The target is a bacterial antibiotic biosynthesis monooxygenase.

Target sequence: MERREFLAALGTAAAVSSTSQVFAQTGGGSHQKVNVALFVRLEAKPGKEADVAEFLKGGLPLAEAEPATIAWFGVRLGPSTFAIFDAFPDEAGRQAHLAGKVAAVLMAKAGDLLAEPPSIQKADVLASKLPG

Starting nanobody binder, numbered sequentially along its chain: EVQLVESGGGVVQPGRSLRLSCAASGFEFSIYRMSWVRQAPGKGLEWIGDIFNGRFIQYNPSLKSLVTISRDDSTNTLYLQMNSLRAEDTAIYYCAKRGITEDSGFDLWGKGTLVTVSS

Computed backbone of the complex, before any changes:
């Protein structure tokens, strides 16, 4: 198969999530607890706006169960437009979230709830302010 | 075993139709965006289209009038219907699984099936 980056992306993320023991954060932990993020745009199907809102509220317990998901926001931007913004210490945390239950349930319900596929964008965190 | 296996390729005359199949196994087919991609002799990869969750279908605008993508989640099968085939449609046709994010590449590729359009 000609797309080796395809296989490398699958293989490297899982190992990091299982090795939570060794490192203290270097540098970033003292000034920036999150370094990578996802921005997710969700456009509700007509008549499904309340269902999308409830879906986002229901996502909170799943996000809270993820130790590497440091910040998670389900938000409404307009009558039919919603978003999720979440942030992680590093790529391993972001990949753990993408492999997690929040993402799986979103992808499973997208066809019923949304007018278009979820738009899921990776982002680097340039600055952050969090409690504590 | 996690795999994608294309079938249905062969030699067809110009103007005819052909349907390709892609059998998926070893993963939860129904929740992933699936793609068709082709490579004509001496050319790069050309994206044909994507289908997500059976309901969201996107096509390469230059091919939109010539192809129809569908899927059957009960049999884990992806389909490509091609109509009014021309010599320039000669290519290896690949089935591929996409990752979740906008910038994801293809997670898994089939071996491809050759379609030759020749009189």
């Amino acid at each position: 198969m000609e797309r080796r980056e395809f296989l490398a992306a699958l293989g490297t993320a899982a190992a990091v999530s299982s090795t939570s023991q060794v490192f203290a954060q270097t540098g970033g932990g003292s000034h920036q607890k999150v370094n990578v993020a996802l921005f997710v745009r969700l456009e509700a199907k007509p008549g499904k706006e309340a269902d999308v809102a409830e879906f986002l509220k229901g996502g909170l317990p799943l996000a809270e169960a993820e130790p590497a998901t440091i910040a998670w926001f389900g938000v409404r931007l307009g009558p039919s437009t919603f978003a999720i913004f979440d942030a992680f210490p590093d790529e391993a945390g972001r990949q753990a979230h993408l492999a997690g239950k929040v993402a799986a349930v979103l992808m499973a319900k997208a066809g019923d709830l949304l007018a278009e596929p979820p738009s899921i964008q990776k982002a680097d965190v340039l600055a952050s302010k969090l409690p504590g | 075993e996690v795999q994608l296996v294309e079938s249905g390729g062969g030699v067809v005359q110009p103007g005819r139709s052909l349907r390709l199949s892609c059998a998926a196994s070893g993963f939860e087919f129904s929740i992933y965006r699936m793609s068709w991609v082709r490579q004509a002799p001496g050319k790069g990869l050309e994206w044909i289209g994507d289908i997500f969750n059976g309901r969201f279908i996107q096509y390469n605008p230059s091919l939109k009038s010539l192809v129809t993508i569908s899927r059957d989640d009960s049999t884990n099968t992806l389909y490509l219907q091609m109509n009014s085939l021309r010599a320039e449609d000669t290519a290896i046709y690949y089935c591929a699984k996409r990752g979740i994010t906008e910038d994801s590449g293809f997670d898994l590729w089939g071996k491809g099936t050759l379609v030759t359009v020749s009189s």

All structures and binding outcomes here are computational estimates, and none has been measured.

The first design carries p.Ile100Phe in the binder's CDR3, where isoleucine rests against target Leu98. Predicted binding is improved, and this becomes the parent sequence. In a shifted pose, Phe100 meets the target's helical residues Ala103 and Met107, a nonpolar patch that probably suits the larger ring. Binder Ile31 also reaches target Ala104, while binder Phe106 leaves target Phe6.

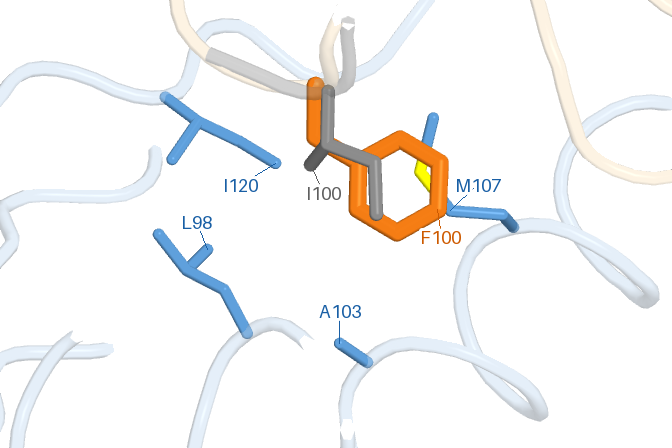
Substitution p.Ile100Phe, with the old side chain gray, the new one orange and target Leu98, Ala103, Met107 and Ile120 blue. Throughout, dashed lines are the polar contacts of just the one model drawn; only those that persist from model to model count as bonds in the text.

Also in CDR3, p.Glu102Tyr replaces a glutamate that hydrogen-bonds to target Ser119, touches Ser119 and Gln121, and pairs backbone to backbone with Ile120. Computed binding goes down. Tyrosine keeps the backbone bond and the Gln121 contact but loses Ser119, suggesting that a bulky ring fits poorly along this strand.

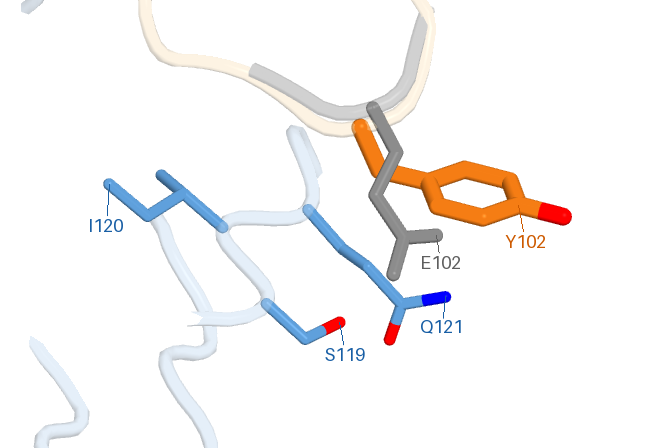
Substitution p.Glu102Tyr beside target Ser119, Ile120 and Gln121.

With p.Glu102Ile, the same glutamate gives way to a branched hydrocarbon. Predicted binding is essentially unchanged, so Glu102 stays. The pose shifts, and isoleucine lies along target Ser119, Ile120 and Gln121 with the backbone bond intact. This packing may offset the lost side-chain hydrogen bond.

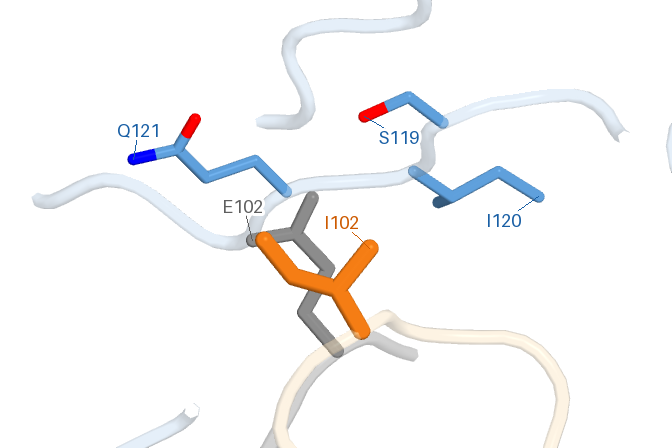
Substitution p.Glu102Ile near target Ser119 to Gln121, with the old binder superposed on the new pose.

Binder Thr101, which sits against target Leu98, Ile120 and Lys122, is changed by p.Thr101Phe. Predicted binding is far weaker. No reliable pose emerges, so crowding by the much larger side chain is only a possible explanation.

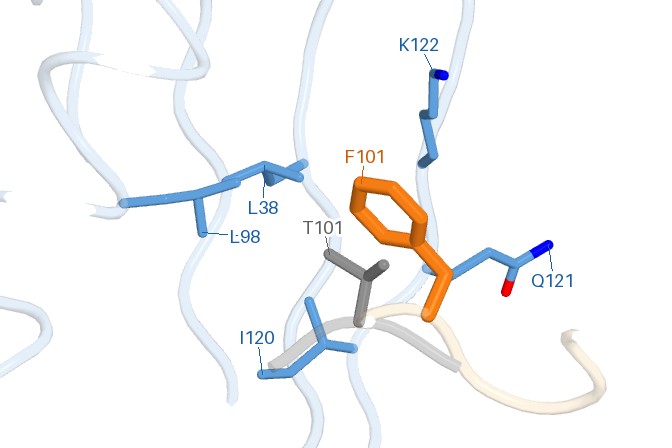
Substitution p.Thr101Phe among target Leu38, Leu98, Ile120, Gln121 and Lys122.

In CDR2, p.Phe52Asn replaces a ring that contacts target Met107, Ala110, Pro117 and Pro118. The design scores far below the parent sequence. Its placement on the target is uncertain, but a small polar amide is plausibly a poor partner for these nonpolar residues.

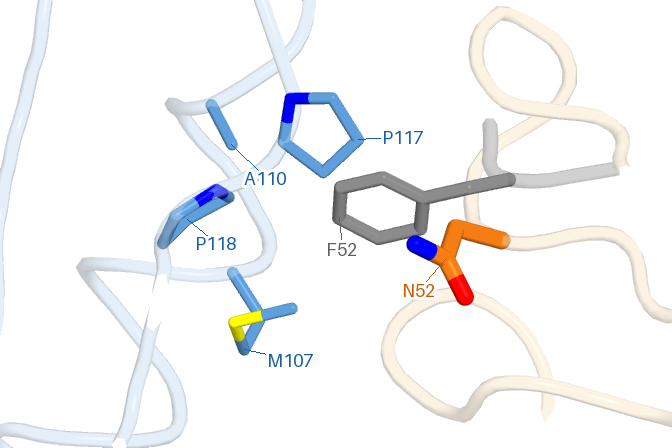
Substitution p.Phe52Asn with target Met107, Ala110, Pro117 and Pro118.

Nearby, p.Phe56Lys alters a CDR2 residue that lies across the target loop at Gly111, Ala115, Glu116 and Pro117. Computed binding drops sharply, and the binder cannot be placed with confidence. A flexible, charged chain probably cannot replace the ring's flat packing surface, even with target Glu116 close by.

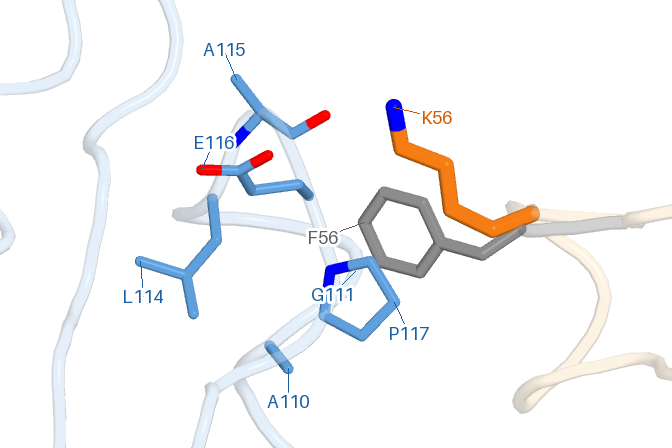
Substitution p.Phe56Lys overlaid on the earlier pose, near target Gly111 and Leu114 to Pro117.

The next design, p.Phe56Asn, exchanges that same loop-covering ring for a neutral amide. The substitution is computed to be strongly unfavorable. It too gives no dependable pose, which suggests that losing the ring matters whether or not a charge is introduced.

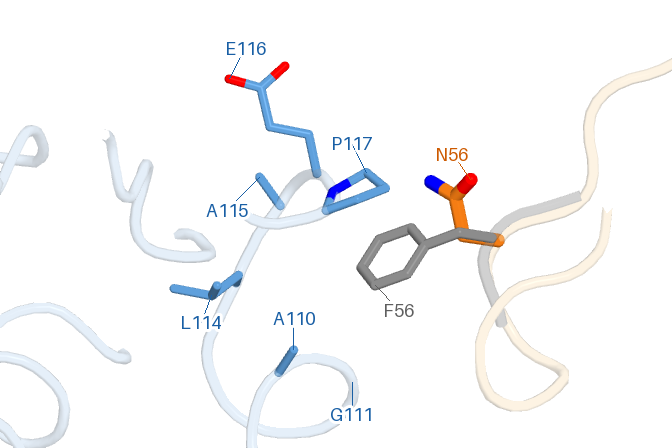
Substitution p.Phe56Asn overlaid on the earlier pose, near target Gly111 and Leu114 to Pro117.

In p.Phe52Met, methionine replaces the ring facing target Met107, Ala110, Pro117 and Pro118. The design scores about level with the parent sequence, which is retained. In a shifted pose, Met52 touches target Met107 and Pro118, and binder Ile31 also reaches Met107. Set beside the asparagine result, this implies that nonpolar bulk matters more here than aromaticity.

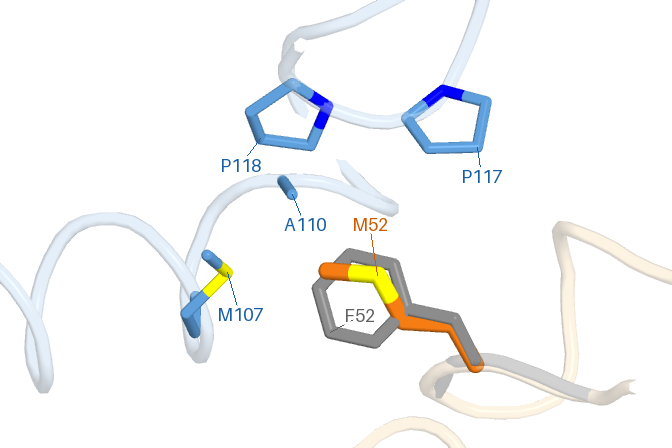
Substitution p.Phe52Met near target Met107, Ala110, Pro117 and Pro118, with the old binder superposed on the new pose.

Substitution p.Glu102Leu returns to the binder glutamate alongside target Ser119 to Gln121. Computed binding stays about the same, and the change is not kept. Leucine preserves only the backbone bond to target Ile120, so the glutamate side chain appears to offer little net benefit.

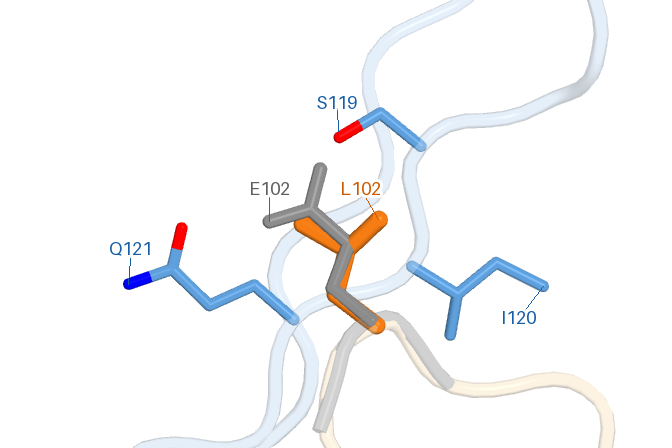
Substitution p.Glu102Leu beside target Ser119, Ile120 and Gln121.

With p.Phe56Ile, an aliphatic side chain replaces the ring over target Gly111, Ala115, Glu116 and Pro117. Predicted binding is greatly reduced. Isoleucine reaches only Glu116 and Pro117, and binder Arg55 loses its hydrogen bond to the target Gly111 backbone. Hydrophobicity alone seems insufficient without the ring's breadth.

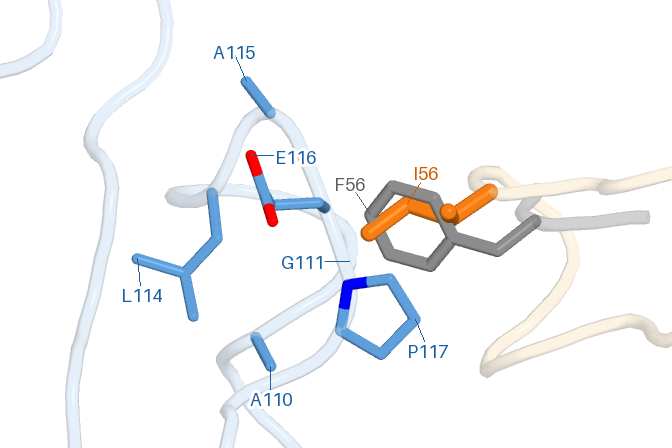
Substitution p.Phe56Ile with target Ala110, Gly111 and Leu114 to Pro117.

A still smaller residue takes this loop-facing position in p.Phe56Val. The design scores below the parent sequence. Valine makes no consistent target contact, and binder Arg55 loses its hold on target Gly111, again suggesting that the loop needs the ring. Binder Ile31, Asn53 and Ile57 gain contacts with target Met107, Gly111 and Pro117, respectively, which may explain why the penalty is milder than with isoleucine.

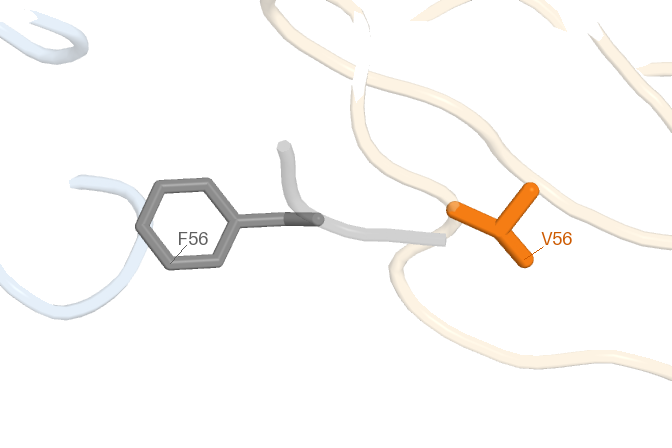
Substitution p.Phe56Val, with the old binder superposed on the new pose and no target residue near enough to draw.

Substitution p.Glu102Asp shortens the acidic side chain that touches target Ser119 and Gln121. Computed binding goes up, and this design becomes the parent sequence. Aspartate keeps the Ser119 hydrogen bond and the backbone pairing, packs against Ser119 and Ile120, and adds a hydrogen bond to the Ile120 backbone. The shorter chain probably positions its carboxylate better against the strand. In the binder framework, Val37, Leu45 and Trp47 gain contacts with target Phe6, Leu10 and Met1, respectively, which may also contribute.

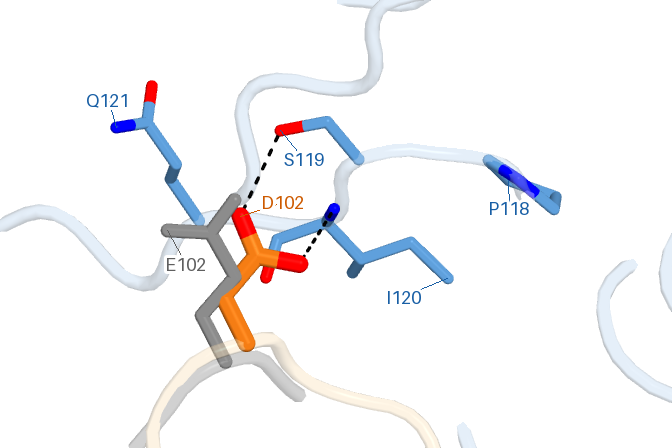
Substitution p.Glu102Asp near target Pro118 to Gln121, with the old binder superposed on the new pose.

Next, p.Asp102His replaces this aspartate, bonded to target Ser119 and Ile120, with an imidazole-bearing residue. Predicted binding is weaker. Histidine retains only the backbone pairing, consistent with a role for the short carboxylate. Binder Phe52 gains target Pro118, but binder Gln58 loses its hydrogen bond to target Met1, and binder Arg98 and Phe106 part from target Met1 and Leu10, respectively.

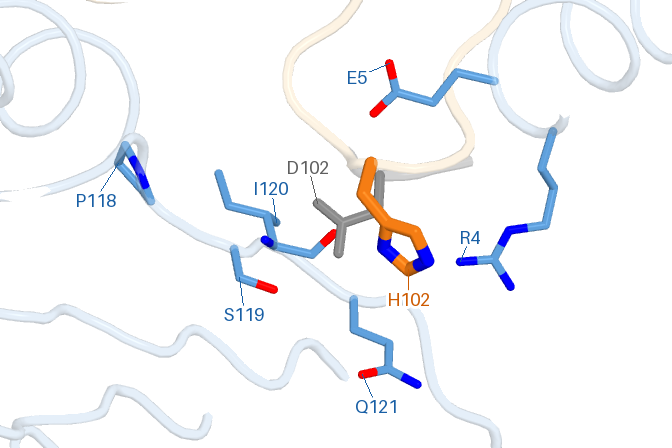
Substitution p.Asp102His with target Arg4, Glu5 and Pro118 to Gln121.

Further along CDR3, p.Gly105Tyr adds a side chain where glycine only grazes target Ala9 and Thr12. The change is computed to be highly unfavorable. There is no trustworthy pose to inspect, though tyrosine may simply lack room beside this helix.

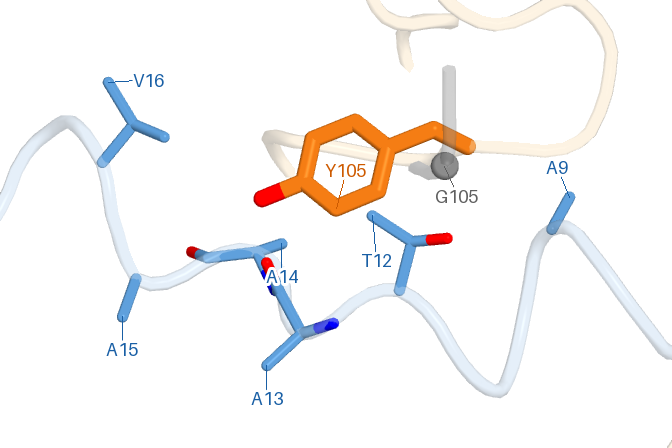
Substitution p.Gly105Tyr overlaid on the earlier pose, near target Ala9 and Thr12 to Val16.

In CDR2, p.Asn53His changes a residue in only marginal contact with target Met107, Ala110 and Gly111. The design scores above the parent sequence and replaces it. Histidine hydrogen-bonds to the target Met107 backbone and rests on Ala108 and Gly111, probably because it reaches the end of the helix better than asparagine. Binder Ile31 gains target Met107, while binder Phe56 gives up Gly111.

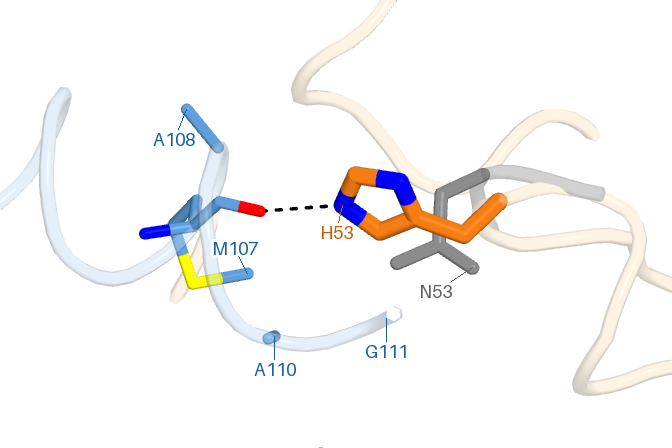
Substitution p.Asn53His beside target Met107, Ala108, Ala110 and Gly111.

In CDR1, p.Ile31Asp replaces an isoleucine seated on target Ala104, Met107 and Ala108. Predicted binding is reduced. Aspartate only brushes these residues, and its charge is probably ill suited to this nonpolar helix face.

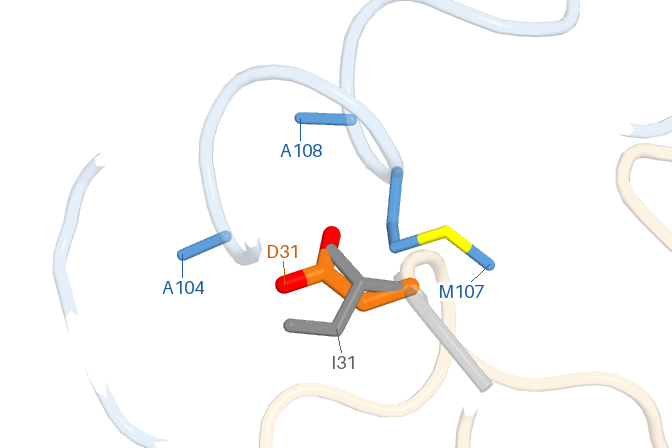
Substitution p.Ile31Asp facing target Ala104, Met107 and Ala108.

Substitution p.Ile31Phe enlarges the same helix-facing isoleucine to an aromatic residue. Computed binding falls steeply. Phenylalanine still packs against target Ala104, Met107 and Ala108, so the contacts do not explain the loss.

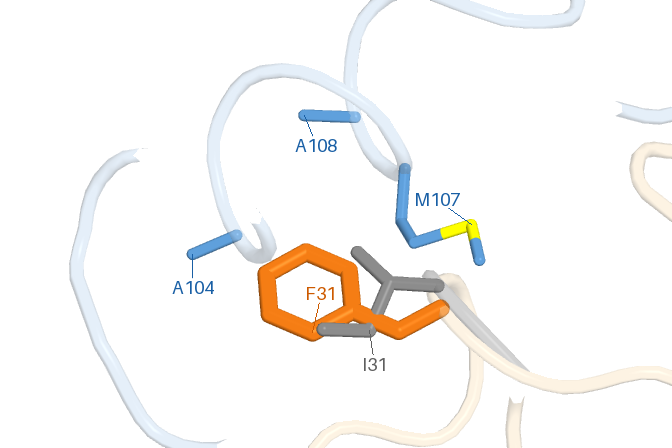
Substitution p.Ile31Phe facing target Ala104, Met107 and Ala108.

The best design combines p.Asn53His, p.Ile100Phe and p.Glu102Asp. Its predicted binding is far stronger than that of the starting nanobody, and its interface is modelled with confidence.

Final sequence: EVQLVESGGGVVQPGRSLRLSCAASGFEFSIYRMSWVRQAPGKGLEWIGDIFHGRFIQYNPSLKSLVTISRDDSTNTLYLQMNSLRAEDTAIYYCAKRGFTDDSGFDLWGKGTLVTVSS

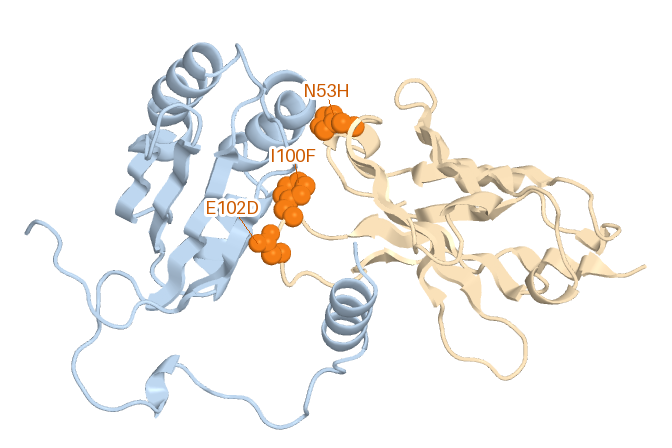
The final complex, with the target pale blue, the binder pale orange and side chains that differ from the start shown as orange spheres.

The predictions favor a binder that covers the target's nonpolar surface around Met107 and Pro117 while hydrogen-bonding to nearby backbone. On the binder, this means isoleucine at 31, phenylalanine at 100, a sizeable nonpolar residue such as phenylalanine or methionine at 52, and phenylalanine at 56, where every tested replacement lowers computed binding. Binder His53 and Arg55 bond to the target backbone at Met107, Gly111 and Leu114. At binder position 102, aspartate is preferred, apparently because it reinforces the backbone pairing with target Ile120. Framework residues, with binder Gln58, Arg98 and Phe106, contact the target's N-terminal segment, although their importance is untested.

The predictions disfavor asparagine at binder position 52, polar or aliphatic residues at 56, aspartate or phenylalanine at 31, and aromatic rings at 101, 102 and 105, where the compact threonine, aspartate and glycine score higher.